The surface that this binder covers on copper resistance protein C, from Enterobacterales, has two parts. One is the target's N-terminal stretch, which mixes polar and hydrophobic side chains. The other is a patch of strand, loop and helix where a phenylalanine, a histidine and a lysine lie among several acidic residues. The binder is an 89-residue miniprotein that lays two helices across both parts.

Target sequence: MNSNMSKRFIATALLMAGLAINQQAQAHAHLESASPANQSMVETSPKQLILSFSEGVEPAFSGVELKDGGSKTIATGEATVDPADKKKMIIPLSTPLAQGKYEVDWHAVAEDGHKTKGSYEFNVK

Starting binder sequence: SDELEAEIAEVKRDERLVRMMMRMLMKAMKKYVAAQDAIPNKSKAQKQRDEQMIQVFIQIYHALELQLQLLQLELRQLQRALALQRAQQ

Everything said here about structures and binding comes from computational prediction, not from measurement. Each design adds a mutation to the baseline, meaning the best binder so far.

## Design 1: methionine 29 to isoleucine

The binder's Met29, on the first helix, rests against the target's Phe61. For the mutation to isoleucine, predicted binding to the target is lower, and the starting sequence remains the baseline.

The mutant cannot be placed on the target with confidence, so there are no new contacts to read. Isoleucine is also hydrophobic, but it is shorter and branches next to the backbone, which may keep it from reaching the ring.

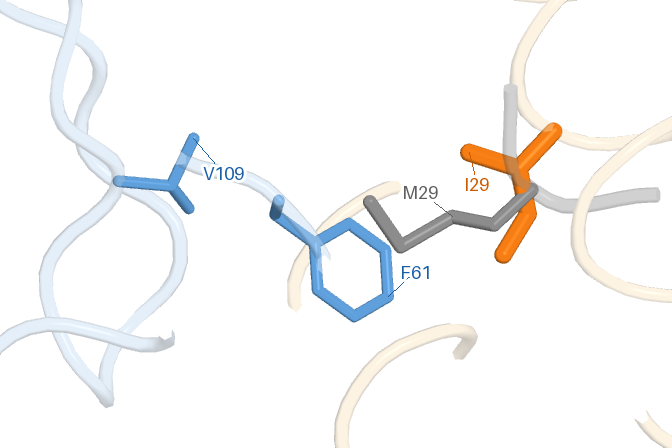
Methionine 29 to isoleucine, with the old side chain in gray, the new one in orange, and the target's Phe61 and Val109 in blue. These views use one predicted model apiece and draw its polar contacts as dashes; the text counts only contacts that most of the models share.

## Design 2: isoleucine 54 to alanine

On the second helix, the binder's Ile54 lies against the target's Gly113 and Lys115. The complex with the alanine mutant is predicted to be far looser than with the baseline, so isoleucine stays.

Again, no reliable binding arrangement emerges. Glycine has no side chain, so a partner has to supply the bulk to pack against it. Alanine's lone methyl group probably leaves a gap over this strand.

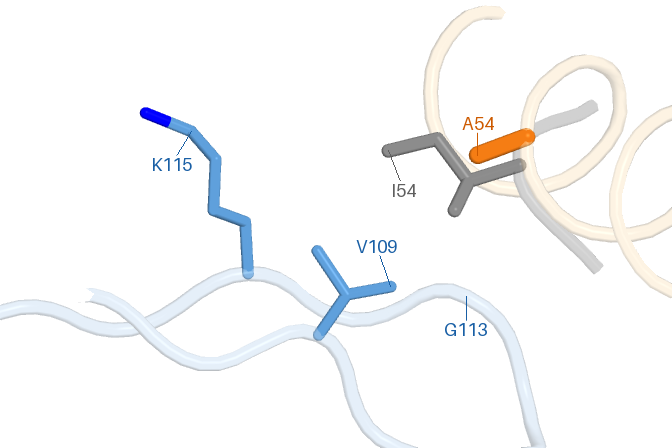
Isoleucine 54 to alanine, beside the target's Val109, Gly113 and Lys115.

## Design 3: leucine 71 to histidine

The binder's Leu71, farther along the second helix, only grazes the target's Ser6. With histidine there, the binder's modelled hold on the target is essentially unchanged, and the mutation is not kept.

His71 makes no consistent contact with the target. The leucine apparently contributes little that a more polar ring could take away.

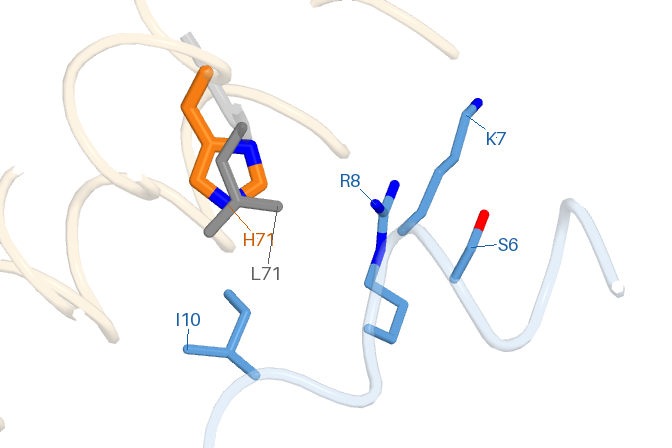
Leucine 71 to histidine, with the target's Ser6, Lys7, Arg8 and Ile10.

## Design 4: glutamate 51 to glutamine

Glu51, on the binder's second helix, sits against the target's Gly113 and His114 and hydrogen-bonds to that histidine. For glutamine, computed binding is higher, and this design becomes the baseline.

Gln51 keeps both packing contacts but now hydrogen-bonds to the backbone of the target's Asp112. Elsewhere, the binder's Met26 gains contact with the target's Ala60. An amide can donate a hydrogen bond to a backbone carbonyl, which a carboxylate cannot. That may explain the gain, along with the removal of a negative charge beside the target's acidic Glu111 and Asp112.

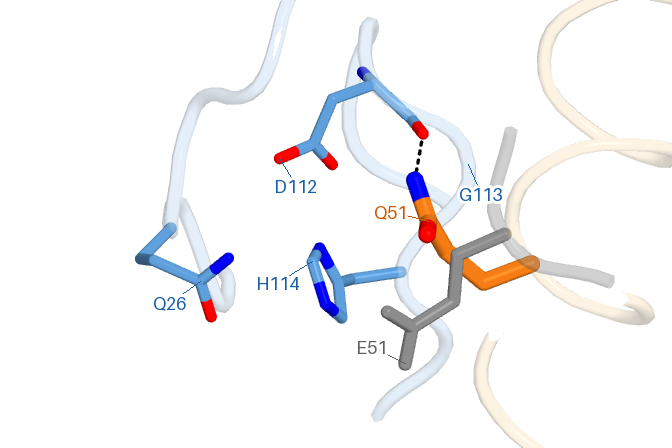
Glutamate 51 to glutamine, with the target's Gln26, Asp112, Gly113 and His114.

## Design 5: leucine 78 to glutamate

Leu78, toward the far end of the binder's second helix, has no lasting contact with the target. The predicted complex with glutamate here is likely no different in strength from the baseline, which stays as it is.

Glu78 finds no partner either, so the added charge presumably lies too far from the target to matter.

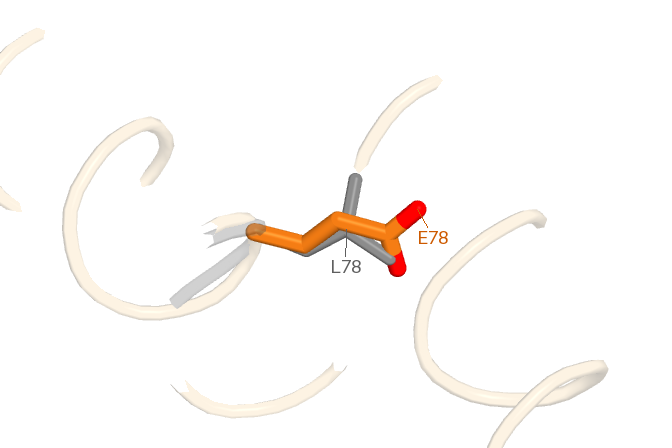
Leucine 78 to glutamate, with the old binder overlaid on the new pose and no target residue near enough to draw.

## Design 6: glutamate 10 to valine

Glu10, on the binder's first helix, hydrogen-bonds to the target's Ser3 in the starting model but has no stable contact in the current baseline. With valine, the expected hold on the target is about the same, and glutamate is retained.

Val10 just brushes the target's Asn2, and the binder shifts its position. Since neither change registers in the outcome, this edge of the interface seems only loosely engaged.

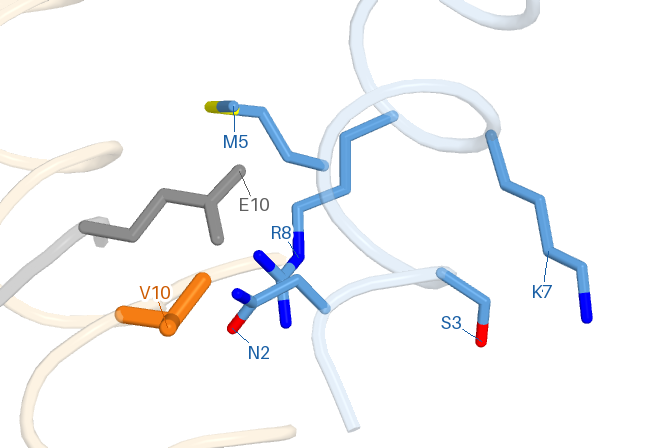
Glutamate 10 to valine, with the target's Asn2, Ser3, Met5, Lys7 and Arg8.

## Design 7: tyrosine 61 to arginine

The binder's Tyr61, on the second helix, packs against Ala60 and Phe61 in a helical segment of the target. For arginine, binding is predicted to be lower, so the mutation is dropped.

Arg61 instead lies against the target's Glu58 and forms a salt bridge with it, and the binder settles differently. Its Val33 and Ile54 lose the target's Lys115 and pick up the target's Phe61, while its Met26 loses that ring and its Asp50 pairs with the lysine. The new salt bridges apparently do not repay the loss of aromatic packing and the rearrangement around it.

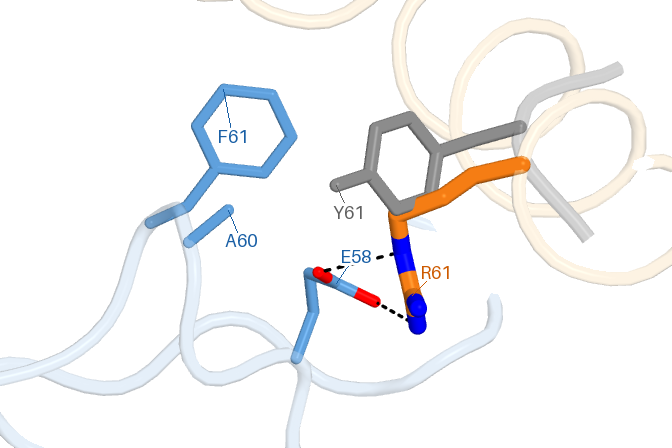
Tyrosine 61 to arginine, with the target's Glu58, Ala60 and Phe61.

## Design 8: leucine 78 to isoleucine

The binder's Leu78, still without a regular partner on the target, now changes to its isomer. The modelled complex is about as tight as with the baseline, and leucine stays.

Ile78 also fails to engage the target. A charged and a hydrophobic replacement give the same result, which suggests that this position lies outside the working interface.

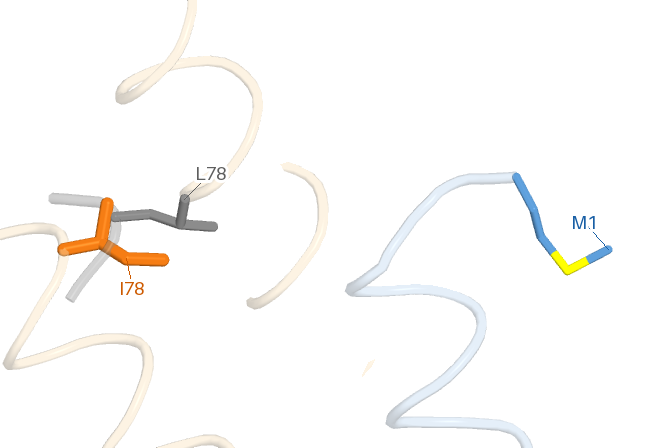
Leucine 78 to isoleucine, with the target's Met1.

## Design 9: aspartate 50 to glutamate

Asp50, on the binder's second helix, makes no dependable contact with the target in the baseline. With glutamate, the binder's predicted hold tightens, and the mutation is carried forward alongside Gln51.

Glu50 forms a salt bridge with the target's Lys115, which also pairs with the binder's Asp37. The charge is the same as before, so reach is the likely explanation. One extra methylene lets the carboxylate meet the lysine from where the helix already sits.

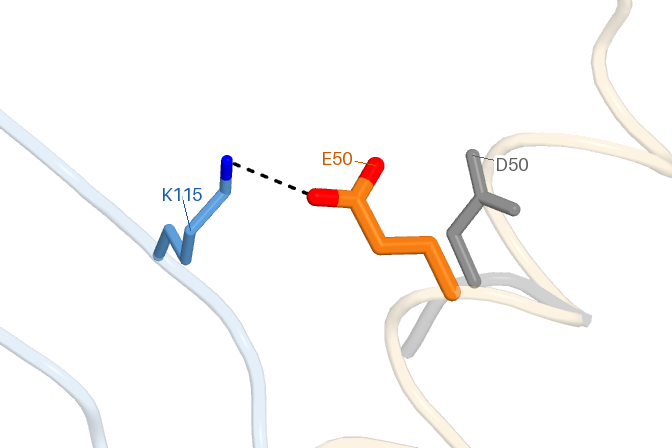
Aspartate 50 to glutamate, with the target's Lys115.

## Design 10: aspartate 37 to tyrosine

The binder's Asp37 makes its salt bridge to the target's Lys115 from the first helix. For tyrosine, computed binding is much lower, and aspartate is kept.

Tyr37 leans on the lysine but has no negative charge to offer it. The binder's Tyr61 also loses its packing against the target's Ala60 and Phe61. The large drop probably reflects both the missing salt bridge and a bulky ring disturbing the fit farther along the interface.

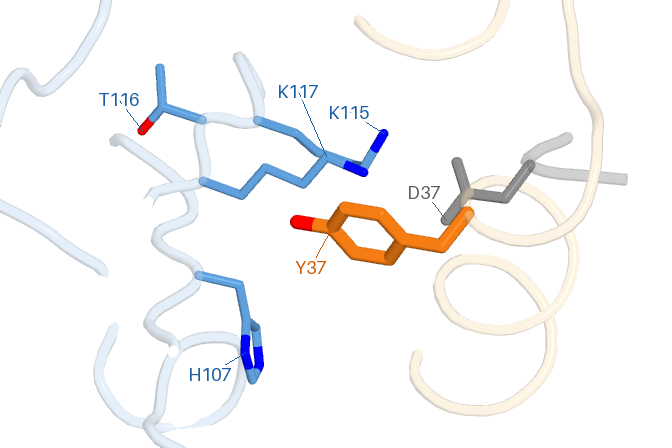
Aspartate 37 to tyrosine, with the target's His107, Lys115, Thr116 and Lys117.

## Design 11: isoleucine 60 to valine

Ile60, on the binder's second helix, touches the target's Ala17 in the starting model but has no consistent partner in this baseline. The complex with the valine mutant is expected to be no tighter or looser, so the baseline stands.

Val60 packs against the target's Met16. This small hydrophobic contact with the N-terminal stretch seems to add little.

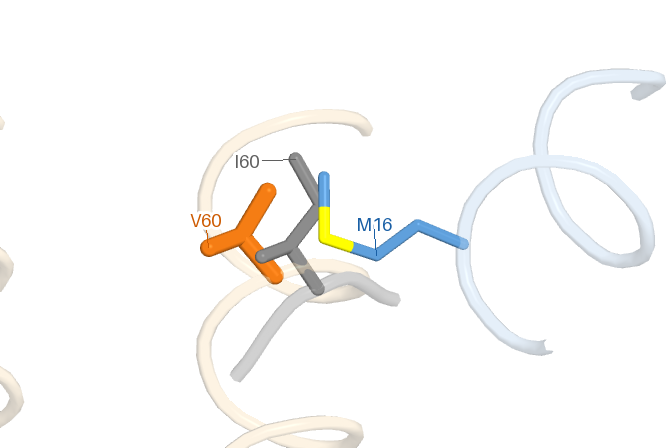
Isoleucine 60 to valine, with the target's Met16.

## Design 12: glutamate 74 to lysine

Glu74, on the binder's second helix, starts out against the target's Met1 but holds no firm contact in the current baseline. With the charge reversed, the modelled hold on the target is effectively unchanged, and the mutation is not adopted.

Lys74 does rest against the target's Met1. Chain ends are often mobile, which may be why touching one brings no clear benefit.

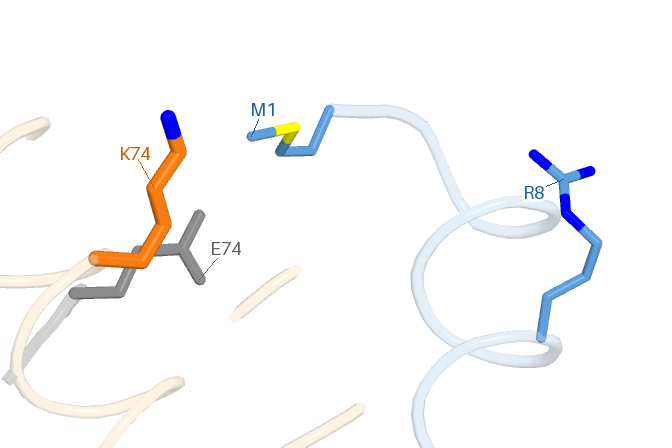
Glutamate 74 to lysine, with the target's Met1 and Arg8.

## Design 13: aspartate 14 to serine

The binder's Asp14, on the first helix, makes only glancing contact with the target's Met5 in this baseline. For serine, predicted binding is steady, and aspartate remains.

Ser14 has no persistent contact with the target, suggesting that neither the charge nor the light touch is worth much.

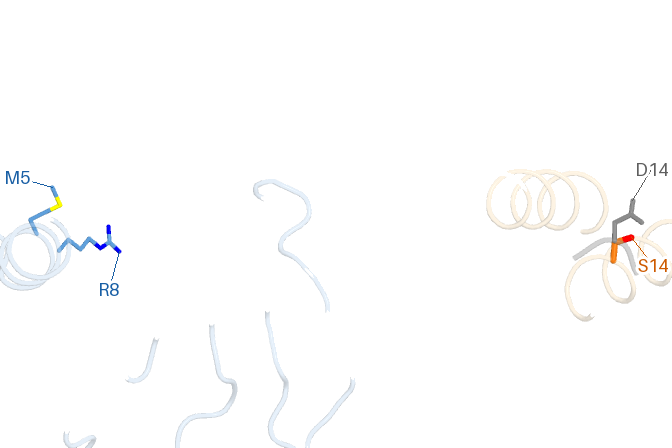
Aspartate 14 to serine, with the target's Met5 and Arg8.

## Design 14: methionine 29 to tyrosine

In the current baseline, the binder's Met29 touches both Phe61 and Val109 of the target. The complex with the tyrosine mutant is predicted to be tighter, so Tyr29 joins Glu50 and Gln51 in the baseline.

Tyr29 keeps the contact with the target's Phe61, though not with its Val109. The binder's Phe57 now meets the same ring, while its Val33 leaves the target's Lys115. A plausible reading is that tyrosine helps close an aromatic cluster around the target's phenylalanine. Given the earlier result with isoleucine, reach and shape appear to matter more here than hydrophobicity alone.

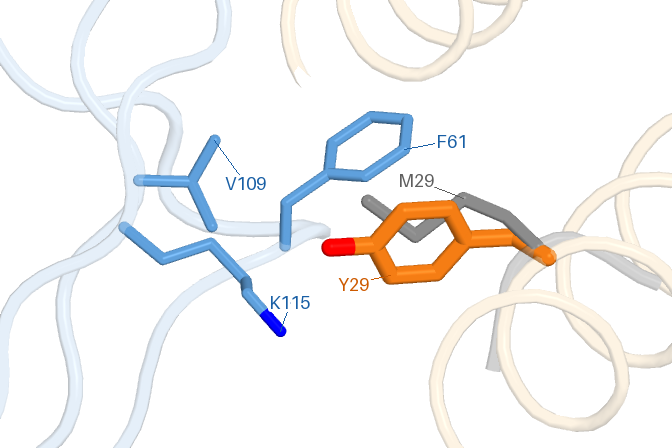
Methionine 29 to tyrosine, with the target's Phe61, Val109 and Lys115.

## Design 15: aspartate 14 to asparagine

In the new baseline, the binder's Asp14 has no regular contact with the target. With asparagine, the computed hold stays about the same, and the mutation is left out.

Asn14 packs against the target's Ser6 and hydrogen-bonds to it. An exposed hydrogen bond largely replaces one made with water, which may be why asparagine, like serine, performs much as aspartate does.

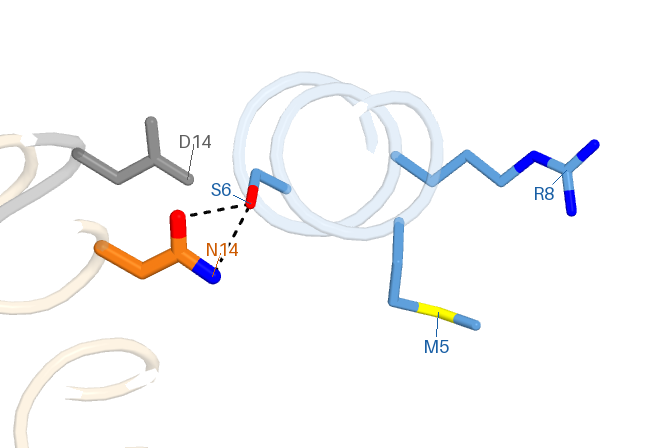
Aspartate 14 to asparagine, with the target's Met5, Ser6 and Arg8.

## Design 16: isoleucine 54 to valine

The binder's Ile54 still lies across the target's Gly113 and Lys115. The modelled complex with valine is likely no different in strength from the baseline, and isoleucine is retained.

Val54 keeps the glycine contact and loses the one with the lysine. Compared with alanine, it seems to have enough branched bulk to cover the strand. The comparison is imperfect, though, because alanine is tested in the starting binder and valine in an improved one.

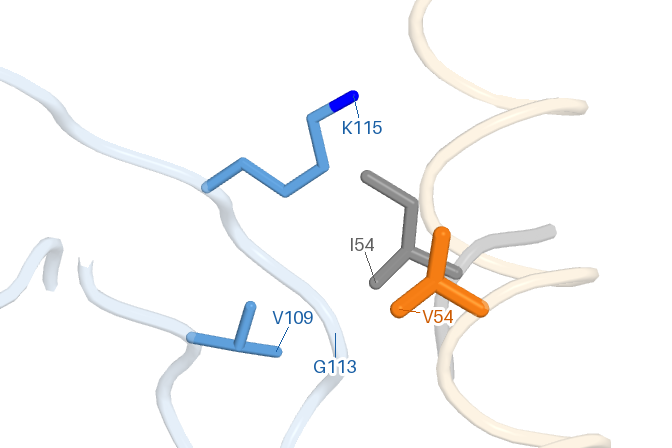
Isoleucine 54 to valine, with the target's Val109, Gly113 and Lys115.

## What the predictions favor

The best binder overall is design 14, which combines glutamate 51 to glutamine, aspartate 50 to glutamate and methionine 29 to tyrosine. Its predicted binding is far better than that of the start, and its interface is modelled with confidence.

Final binder sequence: SDELEAEIAEVKRDERLVRMMMRMLMKAYKKYVAAQDAIPNKSKAQKQREQQMIQVFIQIYHALELQLQLLQLELRQLQRALALQRAQQ

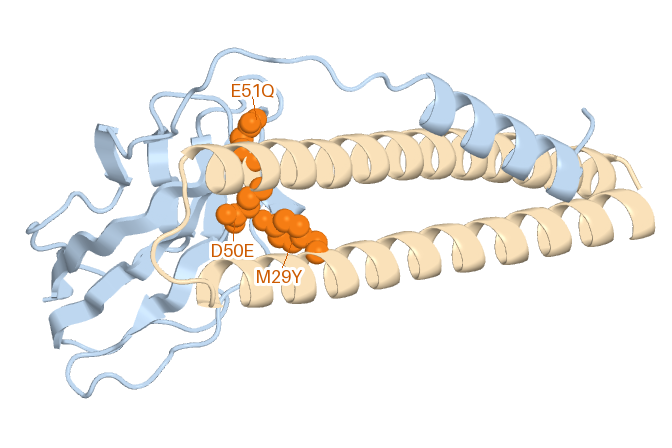
The whole final complex, with the target in pale blue, the binder in pale orange and the side chains that differ from the start as orange spheres.

The predictions favor a binder that surrounds the target's Phe61 with aromatic and hydrophobic side chains, here Tyr29, Phe57 and Tyr61, joined by Met26 and Ile58. For the target's Lys115, they favor acidic partners that can reach it, namely the binder's Asp37 and Glu50. Over the target's Asp112 to His114, they prefer a neutral hydrogen-bond donor at binder position 51 and a hydrophobic side chain such as isoleucine or valine at 54. The binder's His62 also hydrogen-bonds to the target's Glu58, though no mutation tests its value.

The binder changes to avoid, according to these models, are isoleucine at 29, alanine at 54, arginine in place of the ring at 61, and tyrosine in place of the acid at 37. The mutations tried at binder positions 10, 14, 60, 71, 74 and 78, along the target's N-terminal stretch or off the interface, make little difference even when they add a contact. Predicted binding depends mainly on the fit around the target's Phe61 and its segment from Asp112 to Lys115.